# Fitting a minibinder to the helices of a DUF937 protein

A phenylalanine near the end of the target chain is the only aromatic residue in this binding site. The rest is largely helical, with leucines and isoleucines set among glycines and polar side chains. The target is a DUF937 domain-containing protein from Bacteroidota, and the sequence may represent just one domain.

Target sequence: MLENLMDLVKNFAGDSIINNPDIPNEHNDAAVGTVSNSIVDTLKNAIGNGKLSDVTSLLGGQGGDLNSNPLAQDIHGNVISNLMDKFNLNHGQASGIAGNLIPSVLQNLIHKTNDPNDKSFDLQGIIGSLTGGGGGVIGGLMDKVKGLFGN

Starting 68-residue binder: SEYEEIDEEFLRIVKENVKNGRYFIPKSEFVEKLEKFKDKVGELLFKVIAELYFNIYKKVMEELKASQ

The predicted pose of the binder on its target:
């Protein structure tokens, strides 16, 4: 999941990161990594806080307008904060990077999850990757099964 | 939470299928047993949940079968 997301971020990184004088080009990969990790961590934290339905709706294209979606706003804010911290950017500089990049990445990700021909970005596979195969949301089922059979 | 009801049904499915000797069933058969939750959580979330629970079901049954 993360490598596929990093490739997606790279596809939209042209004006926002690569050609951005605020990010020296020797740091382009670090900036892509920071954006990608911020998206993944925001989604993982949302799932861990019981918001699997919100993550599923966003990535499945049922989250509405990204500008007003609370989870998309959290992603945007976390990307800004991490860019400021890791690259010593002010809020205006980090907002300039995130402002077009994050909607483009999310819209393309949503498009790919709704494409029946794109098996690399199917919604069930993405959520499975974010949950570690279900353990974080549905943890303890193996122990409960063992209890059923007298162990 | 909504997962408590689904967990209870999961455990019921495992117990029943172990007793009947049907450890490994098709995904479609497993998903059908959870269909009653589709209206409660909606179609999109249900697809995600069904996949997660089936993957756990496969692991559970592999371990139970191997312990015989």
């Amino acid at each position: 999941m993360l490598e596929n997301l990093m490739d997606l971020v790279k596809n939209f990184a042209g004006d926002s990161i690569i050609n951005n004088p605020d990010i020296p080009n020797e740091h382009n990969d670090a900036a892509v990594g920071t954006v990608s990790n911020s998206i993944v961590d925001t989604l993982k934290n949302a799932i861990g806080n019981g918001k699997l339905s919100d993550v599923t709706s966003l990535l499945g294209g049922q989250g509405g307008d990204l500008n007003s979606n609370p989870l998309a706003q959290d992603i945007h804010g976390n990307v800004i904060s991490n860019l400021m911290d890791k690259f010593n950017l002010n809020h205006g500089q980090a907002s300039g990077i995130a402002g077009n990049l994050i909607p483009s990445v999310l819209q393309n990700l949503i498009h790919k999850t709704n494409d029946p021909n794109d098996k690399s970005f199917d919604l069930q596979g993405i959520i499975g990757s974010l949950t570690g195969g279900g353990g974080g949301v549905i943890g303890g089922l193996m122990d409960k099964v063992k209890g059923l059979f007298g162990n | 939470s909504e997962y408590e009801e689904i967990d209870e049904e999961f455990l019921r499915i495992v117990k029943e299928n172990v007793k009947n000797g049907r450890y490994f069933i098709p995904k479609s058969e497993f998903v059908e047993k959870l269909e009653k939750f589709k209206d409660k959580v909606g179609e999109l979330l249900f697809k995600v949940i069904a996949e997660l629970y089936f993957n756990i079901y496969k692991k559970v049954m592999e371990e139970l079968k191997a312990s015989q």

Every structure and outcome here was computed, and none has been checked by experiment. The starting binder met the target through helices 1 and 3. At each step, a script made mutations in the current lead, the best design so far, and the variant was compared with that lead.

## The middle and ends of helix 3

Step 1 put alanine in place of the binder's Leu52, phenylalanine in place of Tyr53 and glycine in place of Lys59. Leu52 and Tyr53 had rested on the target's Ile138, the tyrosine also on Leu141, while Lys59 grazed Met142. With these mutations, the binder was predicted to grip the target better, and it became the current lead.

The pose shifted. Ala52 and Phe53 now met the target's own Leu52, and Gly59 lay just within reach of its Ile138. The binder's Asp7 left the target's Leu141 and Lys144 for Gly50 and Lys51. Trimming side chains may have let the helices settle differently, though no single mutation can take the credit.

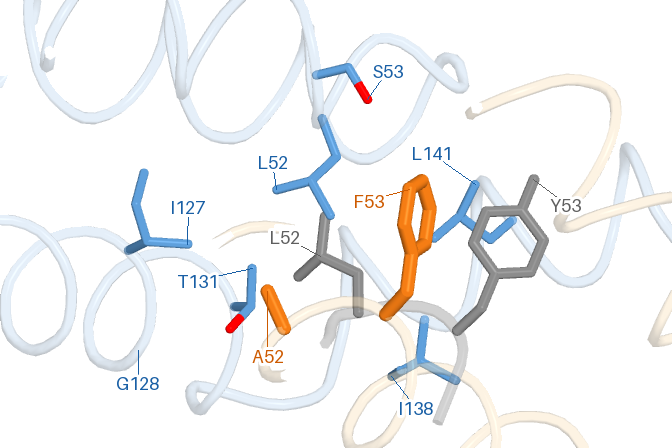
Alanine in place of binder Leu52 and phenylalanine in place of Tyr53, with old side chains gray, new ones orange and target residues, including Leu52, Ile138 and Leu141, blue. Here and below, any dashes link polar atoms that lie close in one sampled model; only those that persist from model to model count as bonds in the text.

Step 2 tried lysine in place of Leu44, glutamine in place of Phe53 and arginine in place of Glu63. Leu44 had no steady partner in the new pose, Phe53 touched the target's Leu52, and Glu63 its Met142. Honestly, this mutant looked like an improvement in the prediction, and all three mutations were kept.

Lys44 hydrogen-bonded to the target's Asn114, Gln53 still touched its Leu52, and Arg63 spanned its Ile138 and Met142. Lysine and arginine pair a long, greasy stem with a charged tip, which plausibly suits the rim of an interface.

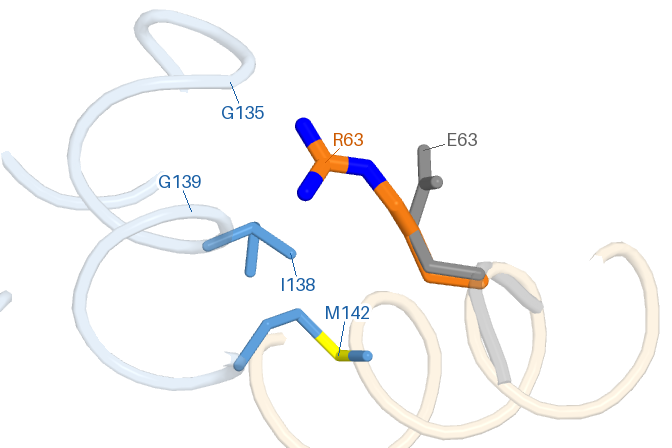
Arginine in place of binder Glu63, beside the target's Ile138 and Met142.

Step 3 brought arginine in place of Glu4, glutamate in place of Leu45 and serine in place of Val48. Glu4 had sat near the target's like-charged Asp54, Leu45 against its Ser57 and Gln62, and Val48 among its Thr56, Leu123, Gln124 and Ile127. The combination appeared to impair predicted binding and was dropped.

Arg4 formed a salt bridge with the target's Asp54 but also approached its positive Lys51. Glu45 moved to the target's Thr56, which Ser48 lost while gaining a hydrogen bond to the Gln124 backbone. The new polar bonds probably did not repay the loss of nonpolar surface.

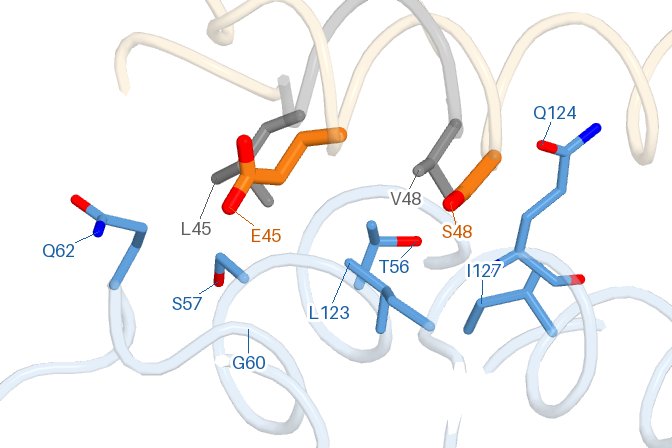
Serine in place of binder Val48 and glutamate in place of Leu45, near the target's Thr56, Leu123, Gln124 and Ile127.

## Helix 1 and its neighbors on helix 3

Step 4 placed leucine in place of Tyr3, proline in place of Asp7 and isoleucine in place of Leu11. Tyr3 had lain on the target's Ser53 and Ser57, Asp7 had hydrogen-bonded to Ser53 beside Gly50 and Lys51, and Leu11 had touched Lys144 and Leu148. Here's what the trio did: it lowered predicted affinity sharply.

Of those target partners, Leu3 kept only Ser53, Pro7 only Gly50 and Ile11 only Leu148. Proline cannot replace aspartate's hydrogen bonds and may also have strained the helix.

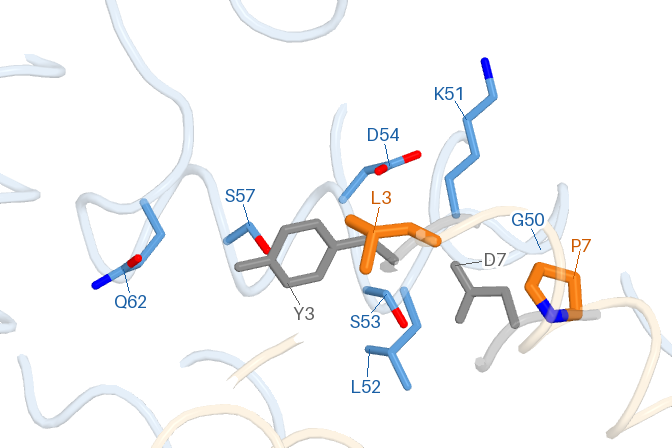
Proline in place of binder Asp7 and leucine in place of Tyr3, near the target's Gly50, Ser53 and Ser57.

Step 5 used threonine in place of Val18, tryptophan in place of Lys44 and lysine in place of Arg63. Val18 had touched the target's lone aromatic in the site, Phe149, while Lys44 bonded to Asn114 and Arg63 covered Ile138 and Met142. With these mutations, the modelled grip was far worse.

The complex could not be placed reliably, so there were no new contacts to read. A bulky indole may be a poor substitute for lysine's flexible reach, but that is a guess.

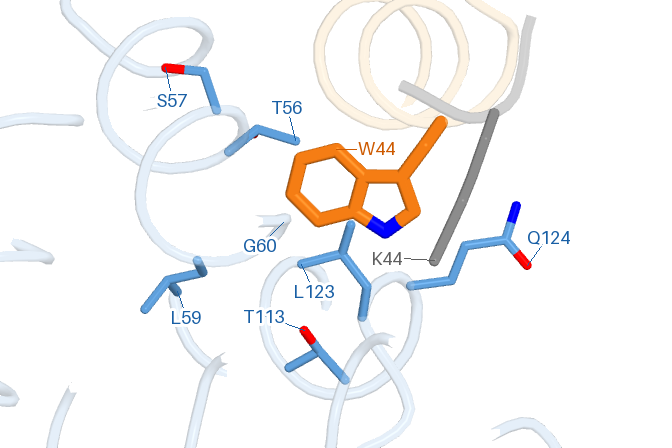
Tryptophan in place of binder Lys44, laid onto the earlier pose near the target's Thr56, Thr113 and Leu123.

Step 6 introduced glutamate in place of Asp7, glutamate in place of Leu45 and lysine in place of Ala52. The old residues had met the target at Gly50, Lys51 and Ser53, at Ser57 and Gln62, and at Leu52, respectively. This mutant looked like a big step backward in the model.

No trustworthy pose emerged. A long, charged lysine where alanine had nestled against leucine is one plausible cause.

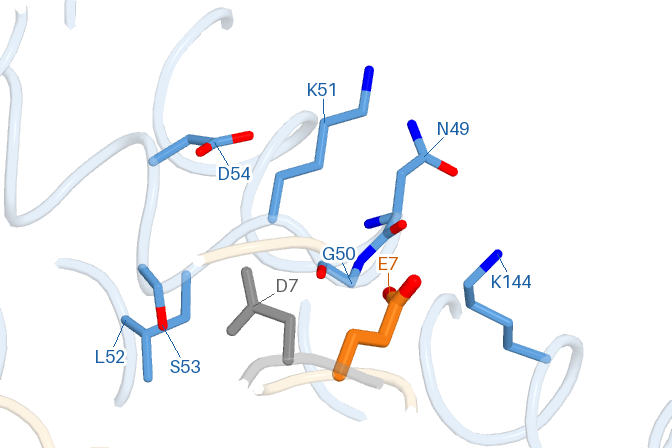
Glutamate in place of binder Asp7, laid onto the earlier pose near the target's Gly50, Lys51 and Ser53.

## Along the length of helix 3

Step 7 put arginine in place of Lys44, glutamate in place of Val48 and proline in place of Leu64. Lys44 had reached the target's Asn114, Val48 its patch around Leu123 and Ile127, and Leu64 its Met142 and Val145. These mutations appeared to impair predicted binding severely.

The docking was again too uncertain to interpret. Burying a charge at position 48 and putting proline in a helix could each have been costly.

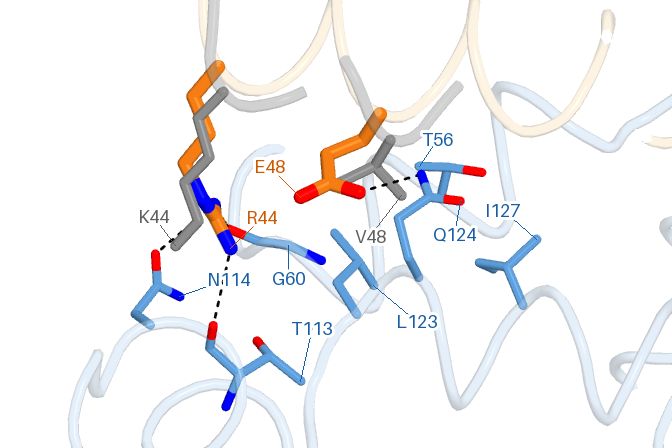
Glutamate in place of binder Val48 and arginine in place of Lys44, with the target's Asn114, Leu123 and Ile127.

Step 8 tried tyrosine in place of Phe54 and glutamate in place of Gly59. Phe54 had no lasting target contact, and Gly59 only brushed the target's Ile138. Here's what the pair did: it raised predicted affinity, giving a new current lead.

Glu59 leaned on the target's Ile138, and the binder's Leu45 picked up the target's Thr56, although Gln53 lost its contact. Tyr54 still had no steady partner. Glutamate favors helices more than glycine does, which may have helped, but the tyrosine could have contributed indirectly.

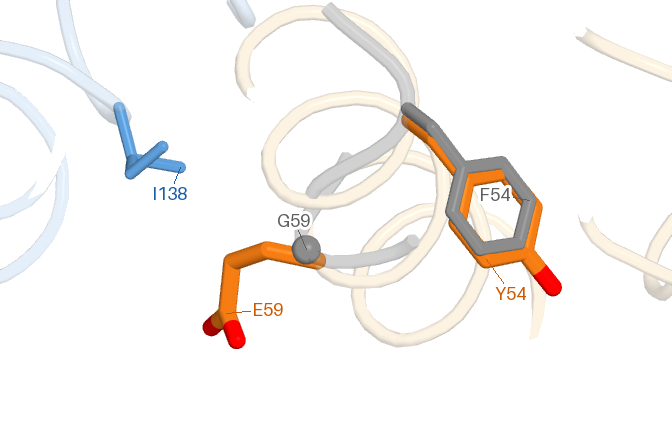
Glutamate in place of binder Gly59 and tyrosine in place of Phe54, with the target's Ile138.

## Around the target's Ile138 and Phe149

Step 9 brought tryptophan in place of Lys15, histidine in place of Glu51 and isoleucine in place of Glu59. Lys15 had lain across the target's Leu148 and Phe149, Glu51 had skimmed Gln124, and Glu59 had touched Ile138. With these mutations, the binder was expected to grip far worse.

The model found no convincing arrangement, so contacts cannot explain the loss. Every mutation removed a charge, which might matter on partly exposed surfaces.

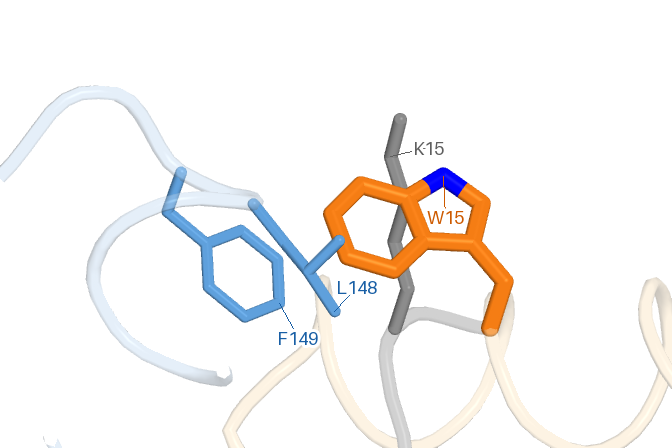
Tryptophan in place of binder Lys15, laid onto the earlier pose beside the target's Leu148 and Phe149.

Step 10 used leucine in place of Ser1, leucine in place of Lys15 and methionine in place of Glu59. Ser1 had grazed the target's Asp54, while the other two met Leu148 and Phe149, and Ile138. Honestly, the prediction looked like a major setback.

Once more the pose was unresolved. Together with step 9, this suggested that a hydrophobic neighbor is not reason enough to make positions 15 and 59 hydrophobic.

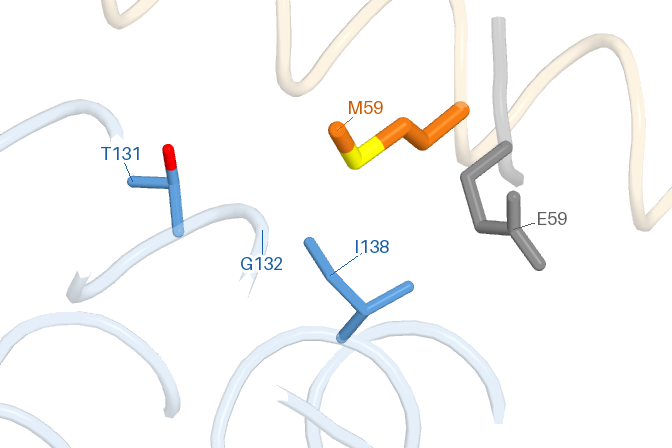
Methionine in place of binder Glu59, near the target's Thr131 and Ile138.

Step 11 introduced histidine in place of Ser1, methionine in place of Leu45 and proline in place of Glu59. Ser1 had been at the fringe of the target's Asp54, Leu45 on Thr56, Ser57 and Gln62, and Glu59 on Ile138. The set appeared to weaken modelled binding greatly.

His1 found no steady partner, Met45 traded the target's Ser57 for Leu123, and Pro59 still touched its Ile138. The binder's Lys44 lost its hydrogen bonds to the target's Thr113 backbone and Asn114. Proline may have distorted helix 3.

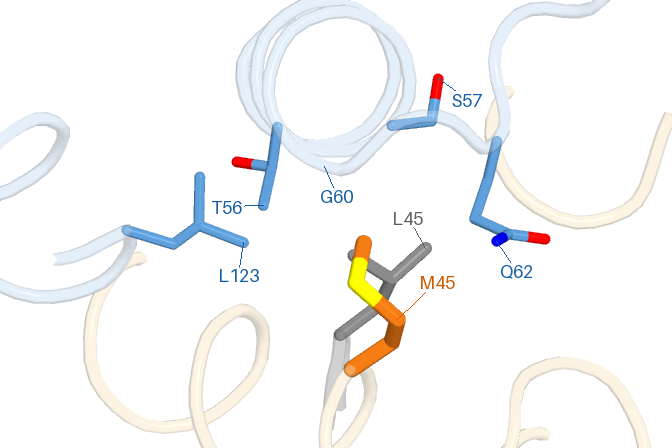
Methionine in place of binder Leu45, among the target's Thr56, Ser57, Gln62 and Leu123.

## Between the target's Gly50 and Leu148

Step 12 put asparagine in place of Asp7, isoleucine in place of Glu51 and alanine in place of Glu59. Asp7 had bonded to the target's Ser53, Glu51 had brushed Gln124, and Glu59 had rested on Ile138. Here's what these mutations did: they lowered predicted affinity.

Asn7 kept the bonds to the target's Ser53 and added others to its Gly50 backbone and Asp54. Ile51 settled on the target's Gln124, and Ala59 stayed on its Ile138. These contacts do not explain the decline, though removing so much negative charge might.

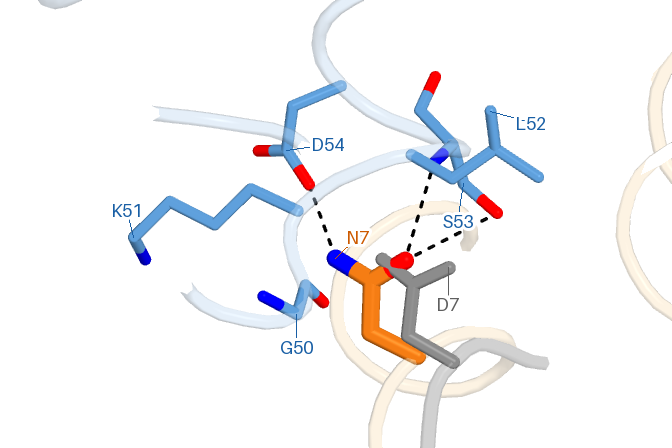
Asparagine in place of binder Asp7, beside the target's Gly50, Ser53 and Asp54.

Step 13 tried leucine in place of Tyr3, tryptophan in place of Leu11 and threonine in place of Ile56. Tyr3 had met the target's Ser53 and Ser57, Leu11 its Lys144 and Leu148, and Ile56 its Thr131, Ile138 and Leu141. With these mutations, the computed grip was much worse.

Leu3 touched both serines, and Trp11 spread onto the target's Gly50, Leu141 and Val145. Thr56, the binder's new polar residue, made only glancing contacts and lost the target's Ile138. Tryptophan's wider reach seemingly could not make up for looser packing along helix 3.

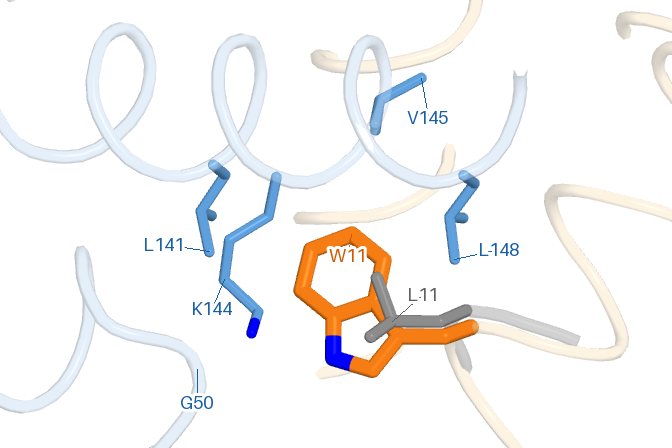
Tryptophan in place of binder Leu11, among the target's Gly50, Leu141, Lys144, Val145 and Leu148.

Step 14 brought valine in place of Ile6, glutamate in place of Asp7 and serine in place of Ala52. Ile6 had skimmed the target's Ser53, Asp7 had hydrogen-bonded to it, and Ala52 had touched the target's Leu52. In the model, this mutant looked like a long step backward.

Val6 pressed on the target's Ser53, and Ser52 stayed against its Leu52. Glu7 formed salt bridges with the target's Lys51 and Lys144 but gave up the Ser53 bonds. Those bonds may matter more than exposed charge pairs, or serine may have been too polar for its leucine neighbor.

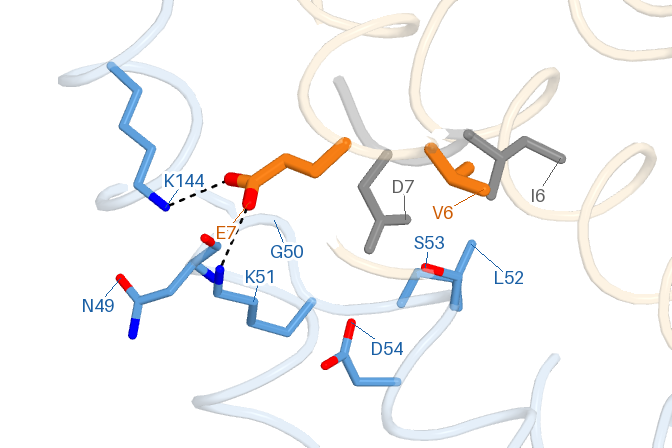
Glutamate in place of binder Asp7 and valine in place of Ile6, near the target's Lys51, Ser53 and Lys144.

## The target's Ile127 and Leu141 patches

Step 15 used asparagine in place of Glu4 and isoleucine in place of Val48. Glu4 had just reached the target's Ser53, and Val48 sat among its Thr56, Leu123, Gln124 and Ile127. The pair appeared to have essentially no effect on predicted binding, so the current lead stayed.

Asn4 remained peripheral, and Ile48 kept all of valine's partners, although Lys44 lost its hydrogen bonds. The patch seemed to accept either branched, nonpolar side chain.

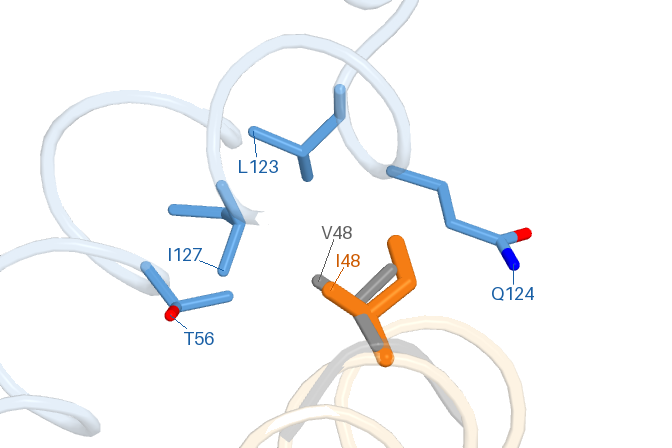
Isoleucine in place of binder Val48, among the target's Thr56, Leu123, Gln124 and Ile127.

Step 16 put leucine in place of Ile56, phenylalanine in place of Glu59 and alanine in place of Leu64. Ile56 had touched the target's Thr131, Ile138 and Leu141, Glu59 its Ile138, and Leu64 its Met142 and Val145. Here's what the combination did: it cut predicted affinity steeply.

Leu56 exchanged the target's Ile138 for its Leu52, Phe59 stayed on Ile138, and Ala64 only grazed Met142. The binder's Val60 also lost the target's Val145. Thinner packing at this end of helix 3 was a likely contributor.

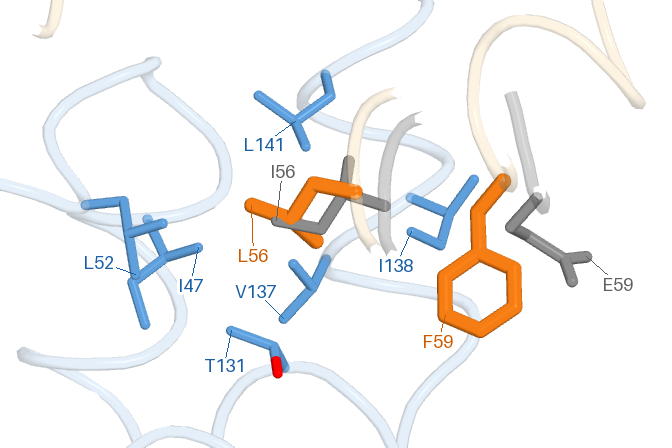
Leucine in place of binder Ile56 and phenylalanine in place of Glu59, near the target's Leu52, Thr131, Ile138 and Leu141.

## The whole interface

The best design came from step 8 and carried Lys44, Ala52, Gln53, Tyr54, Glu59 and Arg63. Its interface was confidently modelled, and it was predicted to bind far better than the starting design.

Final sequence: SEYEEIDEEFLRIVKENVKNGRYFIPKSEFVEKLEKFKDKVGEKLFKVIAEAQYNIYKEVMERLKASQ

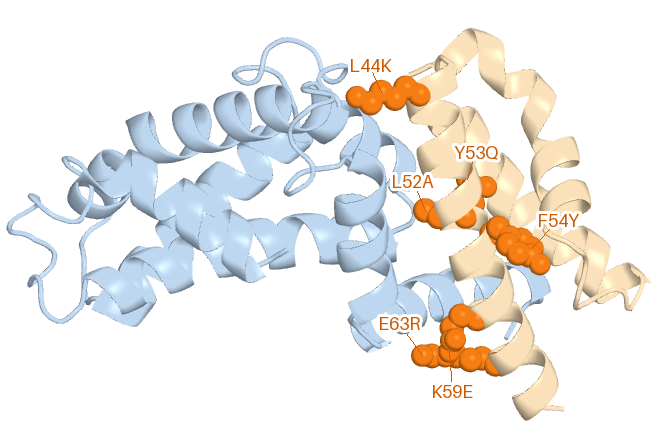
The final complex, with the target pale blue, the binder pale orange and side chains that differ from the start shown as orange spheres.

Mutations always came in groups, so the preferences at individual positions are inferences. On binder helix 3, the predictions favor a nonpolar stripe: Leu45 on the target's Thr56, valine or isoleucine at 48 against its Leu123 and Ile127, and a small Ala52 against its Leu52. The stripe continues with Ile56 on the target's Ile138 and Leu141, and with Val60 and Leu64 on its Met142 and Val145.

On helix 1, they favor Tyr3 and a short, hydrogen-bonding Asp7 at the target's Ser53, with Leu11, Val14 and Val18 covering the target's Val145, Leu148 and Phe149. At the rim, they favor long, charged side chains: Lys15 over the target's Phe149, Lys44 toward its Asn114, and Glu59 and Arg63 beside its Ile138.

The predictions argue against prolines in either helix, polar or charged residues within the stripe, and greasy replacements at the rim. Extra salt bridges and broader contacts were not enough when other parts of this pattern were lost.